# Redesigning a nanobody against ammonia monooxygenase

The target, bacterial ammonia monooxygenase (possibly one domain of it): MSKVREIKSSLNETKLLFECPGCGYAHVVDSRWNFNDDFDKPTFSPSVLVNKDDSTRRCHSFVTDGKIRFLDDCYHELAGKTVDLPDLDLDEWE

The starting nanobody, numbered sequentially like the target: QVQLQESGGGLVQPGGSLRLSCAASGTDVRYSIMGWYRQAPGKERELVASIYPEDFPRYAESVEGRFTISRDNVKNTLYLQMNSLKPEDTAMYYCRDLKSNSWGQGTQVTVSS

A model of the two together, with the target as the first chain:
């Protein structure tokens, strides 16, 4: 089961979506990231940084080979830890 | 537990506008994947618009250019701005949070002269 989903907007912008187990929400990346084209064991480069300027919500990670490694500056309980990315359950969206 | 409450429906003439609201609790709409669905009598429920993190919207072809999905992170509320309304837009409109699979009870939109 895939860990990443490609999403196209109505304006043909393409983004990649994965679930963040630290935040409990999805994150998106776009063409600014390199992607290894492996939807089951994704690698993105460089790091994924969400809410850079809000330390109460900041999430900073490296996604490598289907795992997500959180840096110490994350706001959530997985800061400093590495876990598997969750599989996406796409059936519920349509 | 996620709870959603729609409002803003009503009766409007063709060409008119309405703004639907979906007040949310139990999730932060800023980071949620959410959408608006509609169901007309005798038809299946269909996706009208969805929004992903980083304000990335998607629209059904039938509403493209007329409807705009957005959110107010302070009020924790999702919106659907509906412009240039047509009789075929008549339906019950529902808000949905994808991760929890939570639905509101709906708000009726009726477009007729």
């Amino acid at each position: 089961m895939s860990k990443v989903r490609e999403i196209k907007s109505s304006l043909n912008e393409t983004k990649l979506l994965f679930e963040c187990p630290g935040c409990g929400y999805a994150h998106v990346v776009d063409s600014r990231w390199n992607f290894n084209d492996d939807f089951d064991k994704p690698t993105f480069s460089p790091s994924v940084l969400v809410n850079k300027d809000d330390s109460t919500r900041r999430c900073h990670s490296f996604v490598t080979d289907g795992k997500i490694r959180f840096l110490d500056d994350c706001y959530h309980e997985l800061a400093g830890k590495t876990v598997d990315l969750p599989d996406l359950d796409l059936d519920e969206w349509e | 537990q996620v709870q959603l409450q729609e409002s803003g429906g009503g009766l409007v003439q063709p060409g008119g506008s309405l703004r639907l609201s979906c007040a949310a609790s139990g999730t932060d709409v800023r980071y949620s994947i959410m959408g608006w669905y509609r169901q007309a009598p005798g038809k299946e429920r269909e996706l009208v618009a969805s929004i992903y993190p980083e304000d990335f919207p998607r629209y059904a072809e039938s509403v493209e250019g007329r409807f705009t999905i957005s959110r107010d992170n302070v009020k924790n509320t999702l919106y659907l701005q509906m412009n240039s309304l047509k009789p075929e837009d008549t339906a019950m409109y529902y808000c949905r949070d994808l991760k929890s699979n939570s639905w509101g009870q709906g708000t009726q939109v009726t477009v007729s002269s």

Every structure and outcome here comes from computation, and no affinity has been measured.

## 1. Tyrosine 31 to tryptophan

The binder's Tyr31, in CDR1, rests against the target's Tyr25, Asn51 and Arg57 and hydrogen-bonds to Asn51. Versus the running best, for now the starting nanobody, the tryptophan variant is predicted to be a far weaker binder. No reliable binding arrangement emerges, perhaps because the larger ring does not fit.

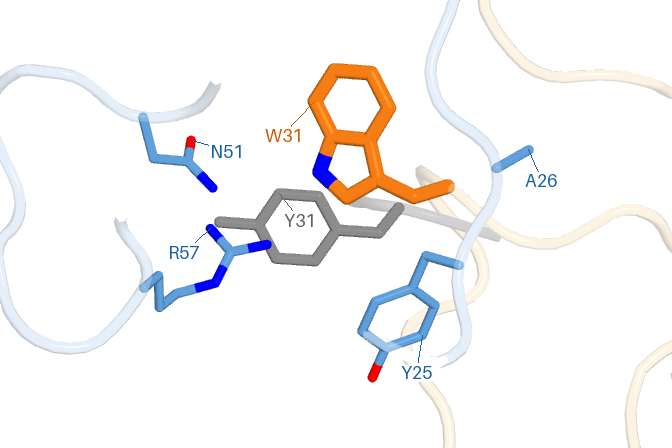
Tyrosine 31 to tryptophan near the target's Tyr25, Asn51 and Arg57, with the old side chain gray, the new orange and the target blue. Throughout, dashed lines are the polar contacts of just the one model drawn; the description keeps to bonds found in a majority of the models.

## 2. Threonine 27 to isoleucine, aspartate 28 to glycine

In CDR1, Thr27 grazes the target's Tyr25, while Asp28 makes a backbone hydrogen bond to it and a salt bridge to the target's Arg57. Computed binding is essentially unaltered, and the changes are dropped. Neither new residue keeps a stable contact, but the binder's Pro57 and Tyr59 pick up the target's Ser10, which may compensate.

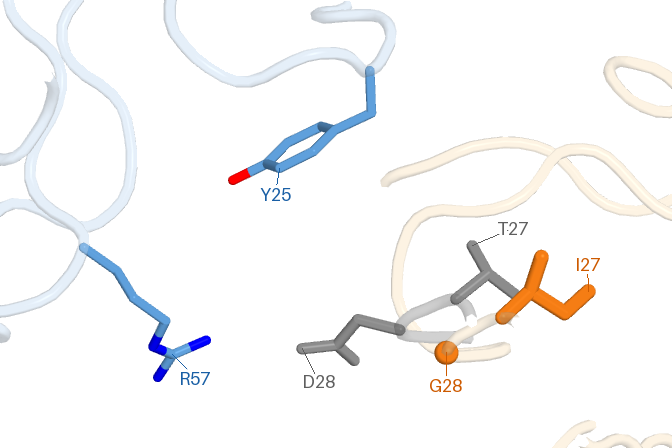
The changes at 27 and 28, with the target's Tyr25 and Arg57.

## 3. Tyrosine 52 to methionine, phenylalanine 56 to tryptophan

In CDR2, Tyr52 sits against the target's Ile7 and Leu17 and hydrogen-bonds to Trp93. Phe56 covers the target's Ile7, Lys8, Ser9 and Lys15. Predicted engagement wanes sharply, leaving no convincing complex. Losing one ring or enlarging the other could each spoil the fit against these strands.

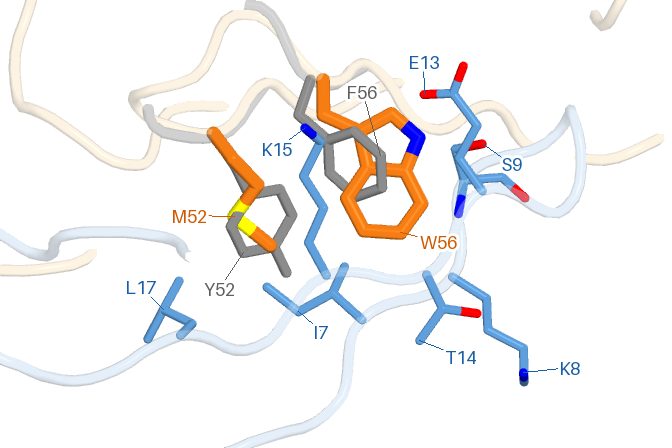
The changes at 52 and 56, overlaid on the earlier pose near the target's Ile7, Lys15 and Leu17.

## 4. Glutamate 54 to tryptophan, tyrosine 59 to leucine

Also in CDR2, Glu54 only brushes the target's Val28, and Tyr59 has no lasting contact. If we introduce both changes, we can expect much looser binding. The nanobody finds no dependable placement, which such sparse original contacts do not explain.

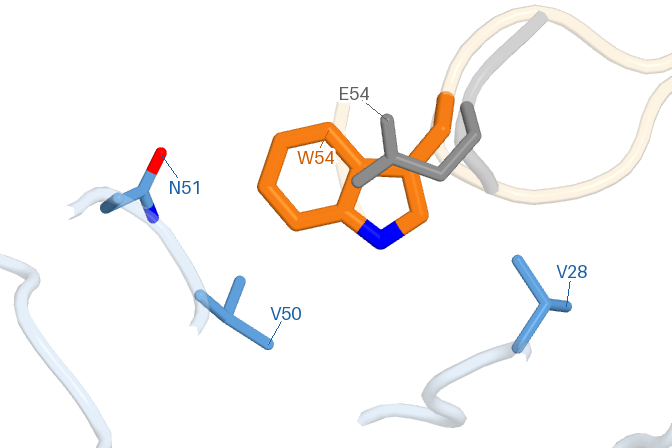
Glutamate 54 to tryptophan, overlaid on the earlier pose near the target's Val28, Val50 and Asn51.

## 5. Serine 32 to tyrosine, leucine 98 to arginine

Ser32 in CDR1 skims the target's Tyr25, and Leu98 in CDR3 lies against the target's Glu92 and Trp93. In this variant, modelled recognition is far poorer than in the running best, with no trustworthy pose. Tyrosine may crowd position 32, or arginine may be a poor substitute for compact, nonpolar leucine.

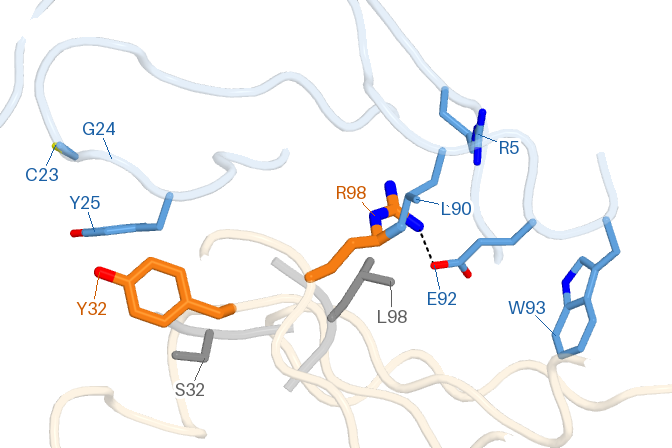
The changes at 32 and 98, with the target's Tyr25, Glu92 and Trp93.

## 6. Serine 32 to alanine, serine 50 to alanine

Ser32 is at the edge of the target's Tyr25, and Ser50 in CDR2 meets the target's Trp93. With two alanines, the binder ends up with better predicted binding, and this becomes the running best.

The contacts offer little explanation: Ala32 still just grazes Tyr25, Ala50 has no consistent partner, and the binder's Asp28 loses its salt bridge. Possibly, removing hydroxyls beside aromatic rings lowers the cost of shedding water.

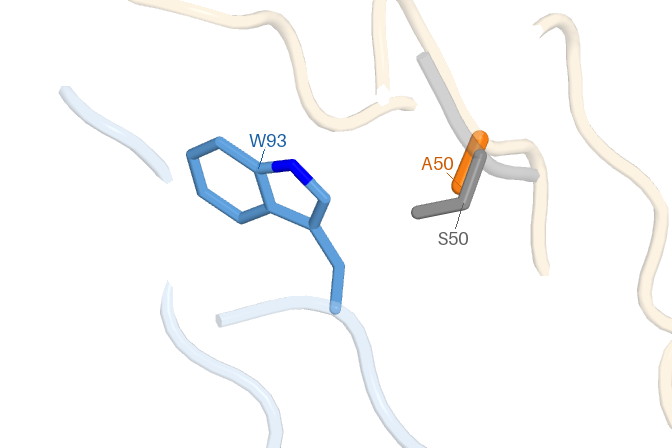
Serine 50 to alanine, with the target's Trp93.

## 7. Aspartate 28 to glutamate, arginine 58 to lysine

Asp28 now has only its backbone hydrogen bond to the target's Tyr25, while Arg58 in CDR2 hydrogen-bonds to the backbone of the target's Lys8. Versus the running best, this variant is predicted to be the stronger binder, so both changes carry forward.

Glu28 keeps the backbone bond, leans on Tyr25 and restores the salt bridge to the target's Arg57. Lys58 makes no regular contact. Glutamate's extra reach may help, though the changes are not tested separately.

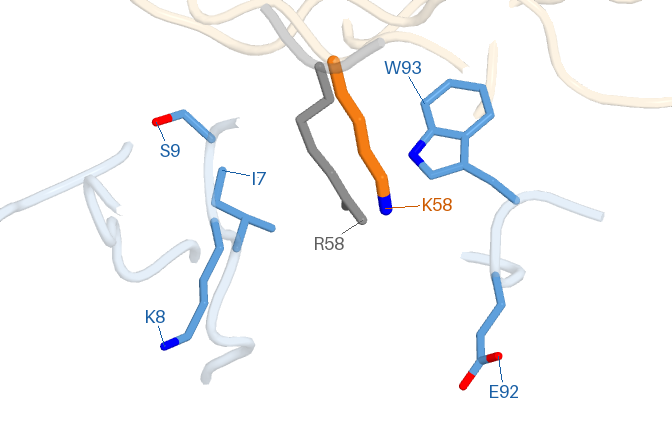
Arginine 58 to lysine, with the target's Ile7, Lys8 and Trp93.

## 8. Tyrosine 52 to phenylalanine

The binder's Tyr52 nestles against the target's Ile7, Leu17 and Trp93, hydrogen-bonding to the last. For phenylalanine, the computation gives weaker binding. The ring keeps all three neighbors, but the hydrogen bond goes, and the binder's Phe56 loses the target's Lys8 and Glu13. The hydroxyl probably helps anchor CDR2.

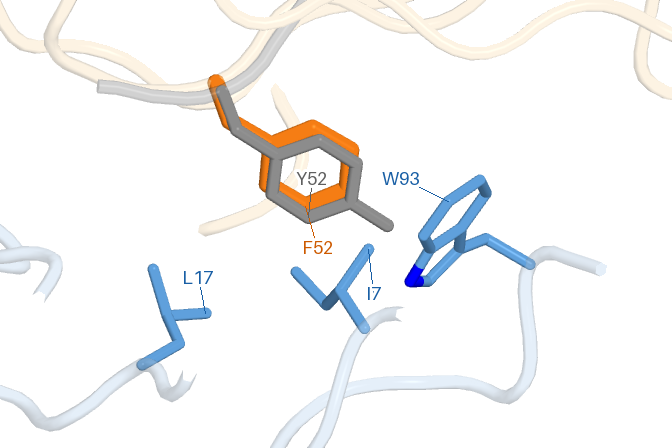
Tyrosine 52 to phenylalanine, with the target's Ile7, Leu17 and Trp93.

## 9. Glutamate 28 to isoleucine, proline 57 to threonine

Glu28 engages the target's Tyr25 and Arg57, while the binder's Pro57, in CDR2, has no persistent contact. Modelled engagement wanes. Ile28 holds on to Tyr25 but cannot form the salt bridge, and Thr57 just reaches the target's Ser9. Either the missing charge or a more flexible CDR2 could be responsible.

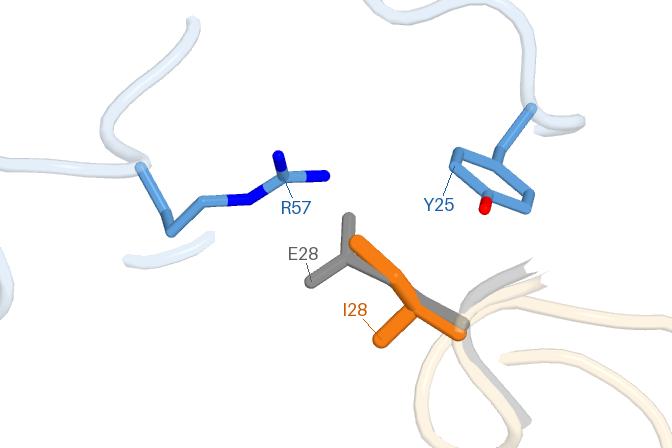
Glutamate 28 to isoleucine, with the target's Tyr25 and Arg57.

## 10. Glutamate 28 to isoleucine alone

Here only Glu28, with its hold on the target's Tyr25 and Arg57, is replaced. If we introduce isoleucine, we can expect roughly steady binding, so the running best keeps glutamate. The packing and backbone bond to Tyr25 survive. The salt bridge thus looks dispensable, and design 9's decline points to Thr57, alone or in combination.

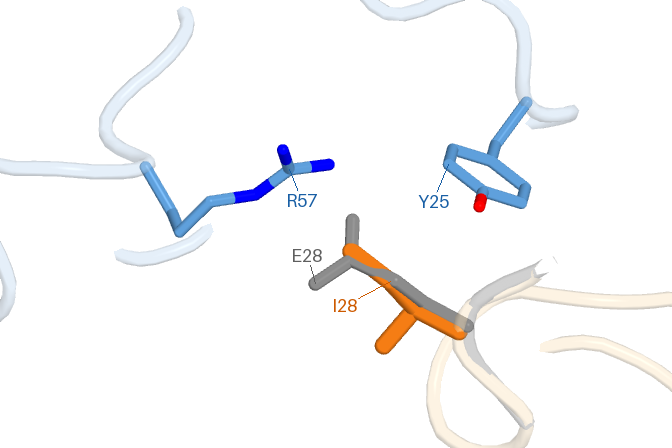
The lone isoleucine change at 28, with the target's Tyr25 and Arg57.

## 11. Proline 57 to threonine, leucine 98 to arginine

The binder's Pro57 has no fixed partner, while Leu98 now lies along the target's Leu90, Asp91 and Trp93. Predicted recognition is much poorer than in the running best, and no credible complex forms. Arginine might seem suited to this acidic loop, yet both designs containing it fare badly. Lost nonpolar packing is a plausible cause, though Arg98 never appears alone.

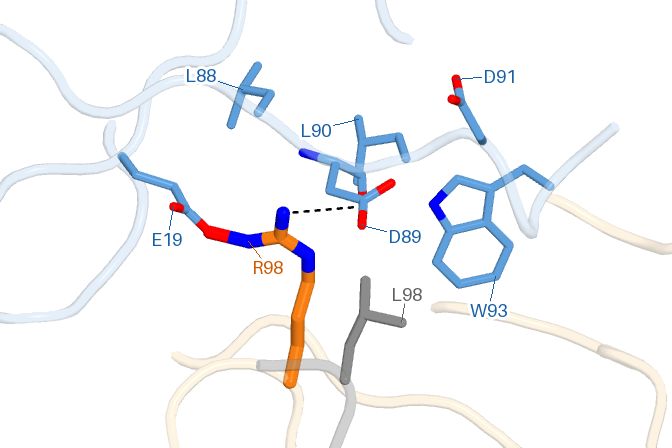
Leucine 98 to arginine, with the target's Leu90, Asp91 and Trp93.

## 12. Alanine 50 to glutamate

In the running best, Ala50 now touches the target's Trp93. With glutamate, the binder ends up with far worse computed binding. The nanobody shifts: Glu50 finds no stable partner, framework residues Tyr37 and Leu47 leave Trp93, and Glu28 loses its backbone bond to the target's Tyr25. A longer, negative side chain probably sits badly beside a tryptophan flanked by glutamates.

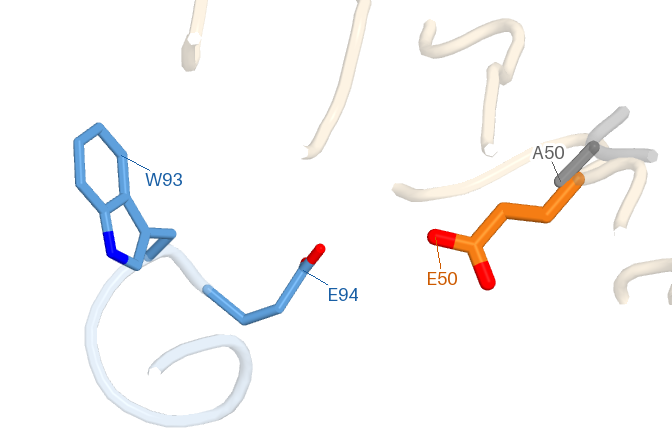
Alanine 50 to glutamate, with the target's Trp93 and Glu94.

## 13. Asparagine 101 to tyrosine

Asn101 in CDR3 makes glancing contact with the target's Asp91. Versus the running best, the tyrosine variant is expected to be the stronger binder, and it takes over.

Tyr101 itself only brushes the target's Asp89. Elsewhere, the binder's Ala32, Ile33 and Leu47 settle against the target's Tyr25, Ala26 and Glu92, respectively. Meanwhile, Tyr31 loses its hydrogen bond to the target's Asn51, and Ile33 and Tyr37 leave the target's Trp93. The benefit may come indirectly, from reseating the nanobody.

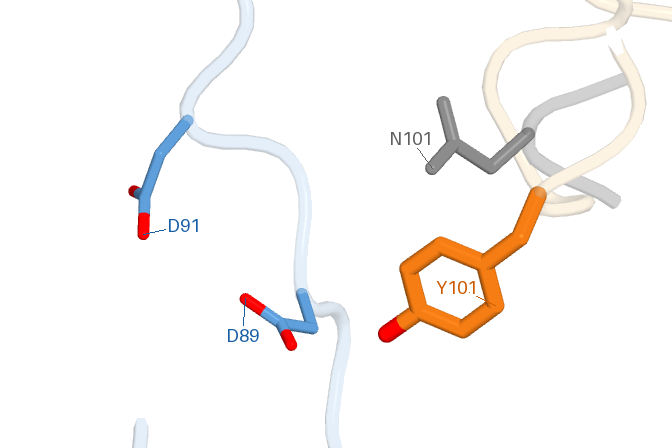
Asparagine 101 to tyrosine, with the target's Asp89 and Asp91.

## 14. Tyrosine 31 to histidine, leucine 98 to serine

Tyr31 now rests on the target's Tyr25 and Arg57, and Leu98 on the target's Glu92. The computed result is much weaker binding. His31 keeps only Tyr25, and Ser98 contacts the target's Trp93 instead of Glu92. The binder's Glu28 loses its backbone bond, Ala32 leaves Tyr25, and Arg30 approaches the like-charged Arg57 of the target. The smaller, more polar residues may let the interface slip.

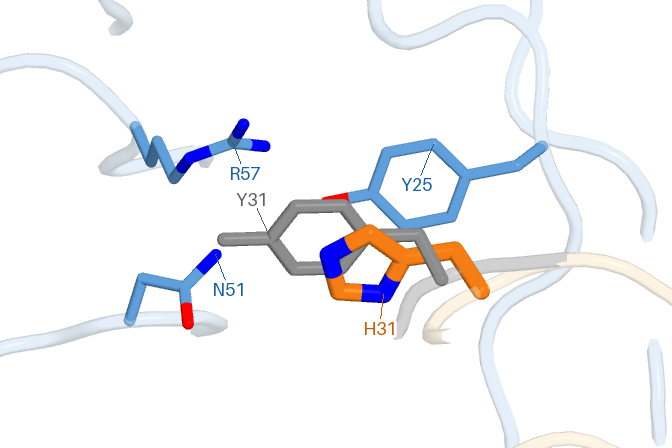
Tyrosine 31 to histidine, with the target's Tyr25, Asn51 and Arg57.

## 15. Alanine 32 to valine, tyrosine 59 to phenylalanine

Ala32 sits against the target's Tyr25, and Tyr59 skims the target's Trp93. Predicted engagement wanes steeply. Val32 loses Tyr25, while Phe59 only grazes the target's Ser10 and Trp93. Despite new contacts elsewhere, the binder's Glu28 and Lys99 lose hydrogen bonds to the target's Tyr25 and Gly24. Branched valine may be too bulky, though the change at 59 could contribute.

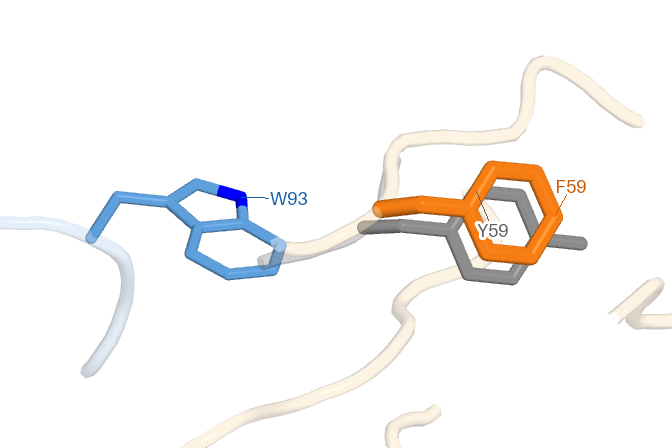
Tyrosine 59 to phenylalanine, with the target's Trp93.

## 16. Tyrosine 52 to asparagine, proline 53 to serine

Tyr52 lies on the target's Ile7 and Leu17 and hydrogen-bonds to Glu92 and Trp93. Pro53 covers the target's Leu17, Ala26 and Val28. If we introduce both changes, we can expect far looser binding. No reliable pose remains, probably because small polar side chains cover this hydrophobic patch poorly.

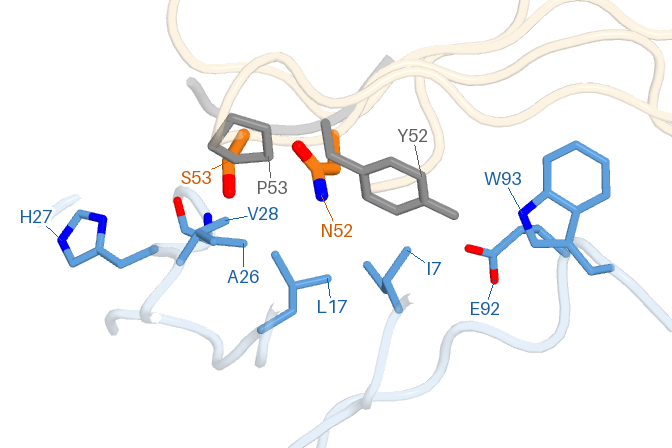
The changes at 52 and 53, overlaid on the earlier pose near the target's Ile7, Leu17, Val28 and Trp93.

## What this target wants from a binder

Design 13 is the best overall, with a confidently modelled interface and far better predicted binding than the start. It carries Glu28, Ala32, Ala50, Lys58 and Tyr101.

Its sequence: QVQLQESGGGLVQPGGSLRLSCAASGTEVRYAIMGWYRQAPGKERELVAAIYPEDFPKYAESVEGRFTISRDNVKNTLYLQMNSLKPEDTAMYYCRDLKSYSWGQGTQVTVSS

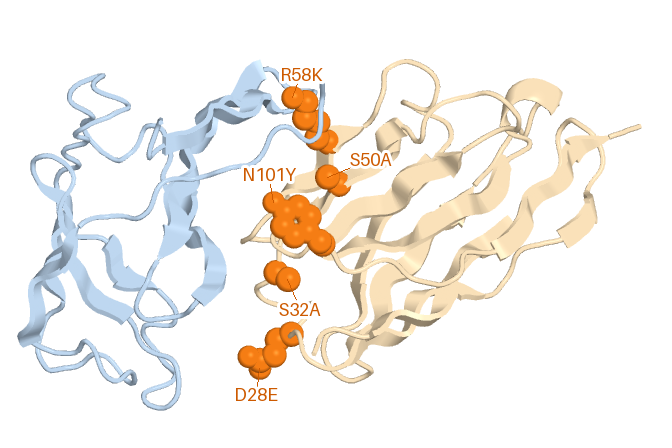
The final complex, with the target pale blue, the binder pale orange and the changed side chains as orange spheres.

The predictions favor nonpolar cover for the target's Ile7, Leu17, Ala26 and Val28, supplied by the binder's Ile33, Tyr52, Pro53 and Phe56. Position 52 does best as tyrosine, which also hydrogen-bonds to the target's Trp93.

Around the target's Tyr25, they favor tyrosine at binder position 31 and a small alanine at 32. Position 28 accepts glutamate or isoleucine, so its salt bridge appears optional. The binder's Lys99, never varied, pairs with the target's Glu19.

Along the target's acidic tail, the favored design has leucines at 47 and 98, alanine at 50, lysine at 58 and tyrosine at 101.

The clearest changes to avoid are tryptophan at 31, glutamate at 50 and phenylalanine at 52. On the less certain evidence of paired changes, the predictions also disfavor bulk at 32, polar or charged residues at 98, and replacing the prolines at 53 and 57.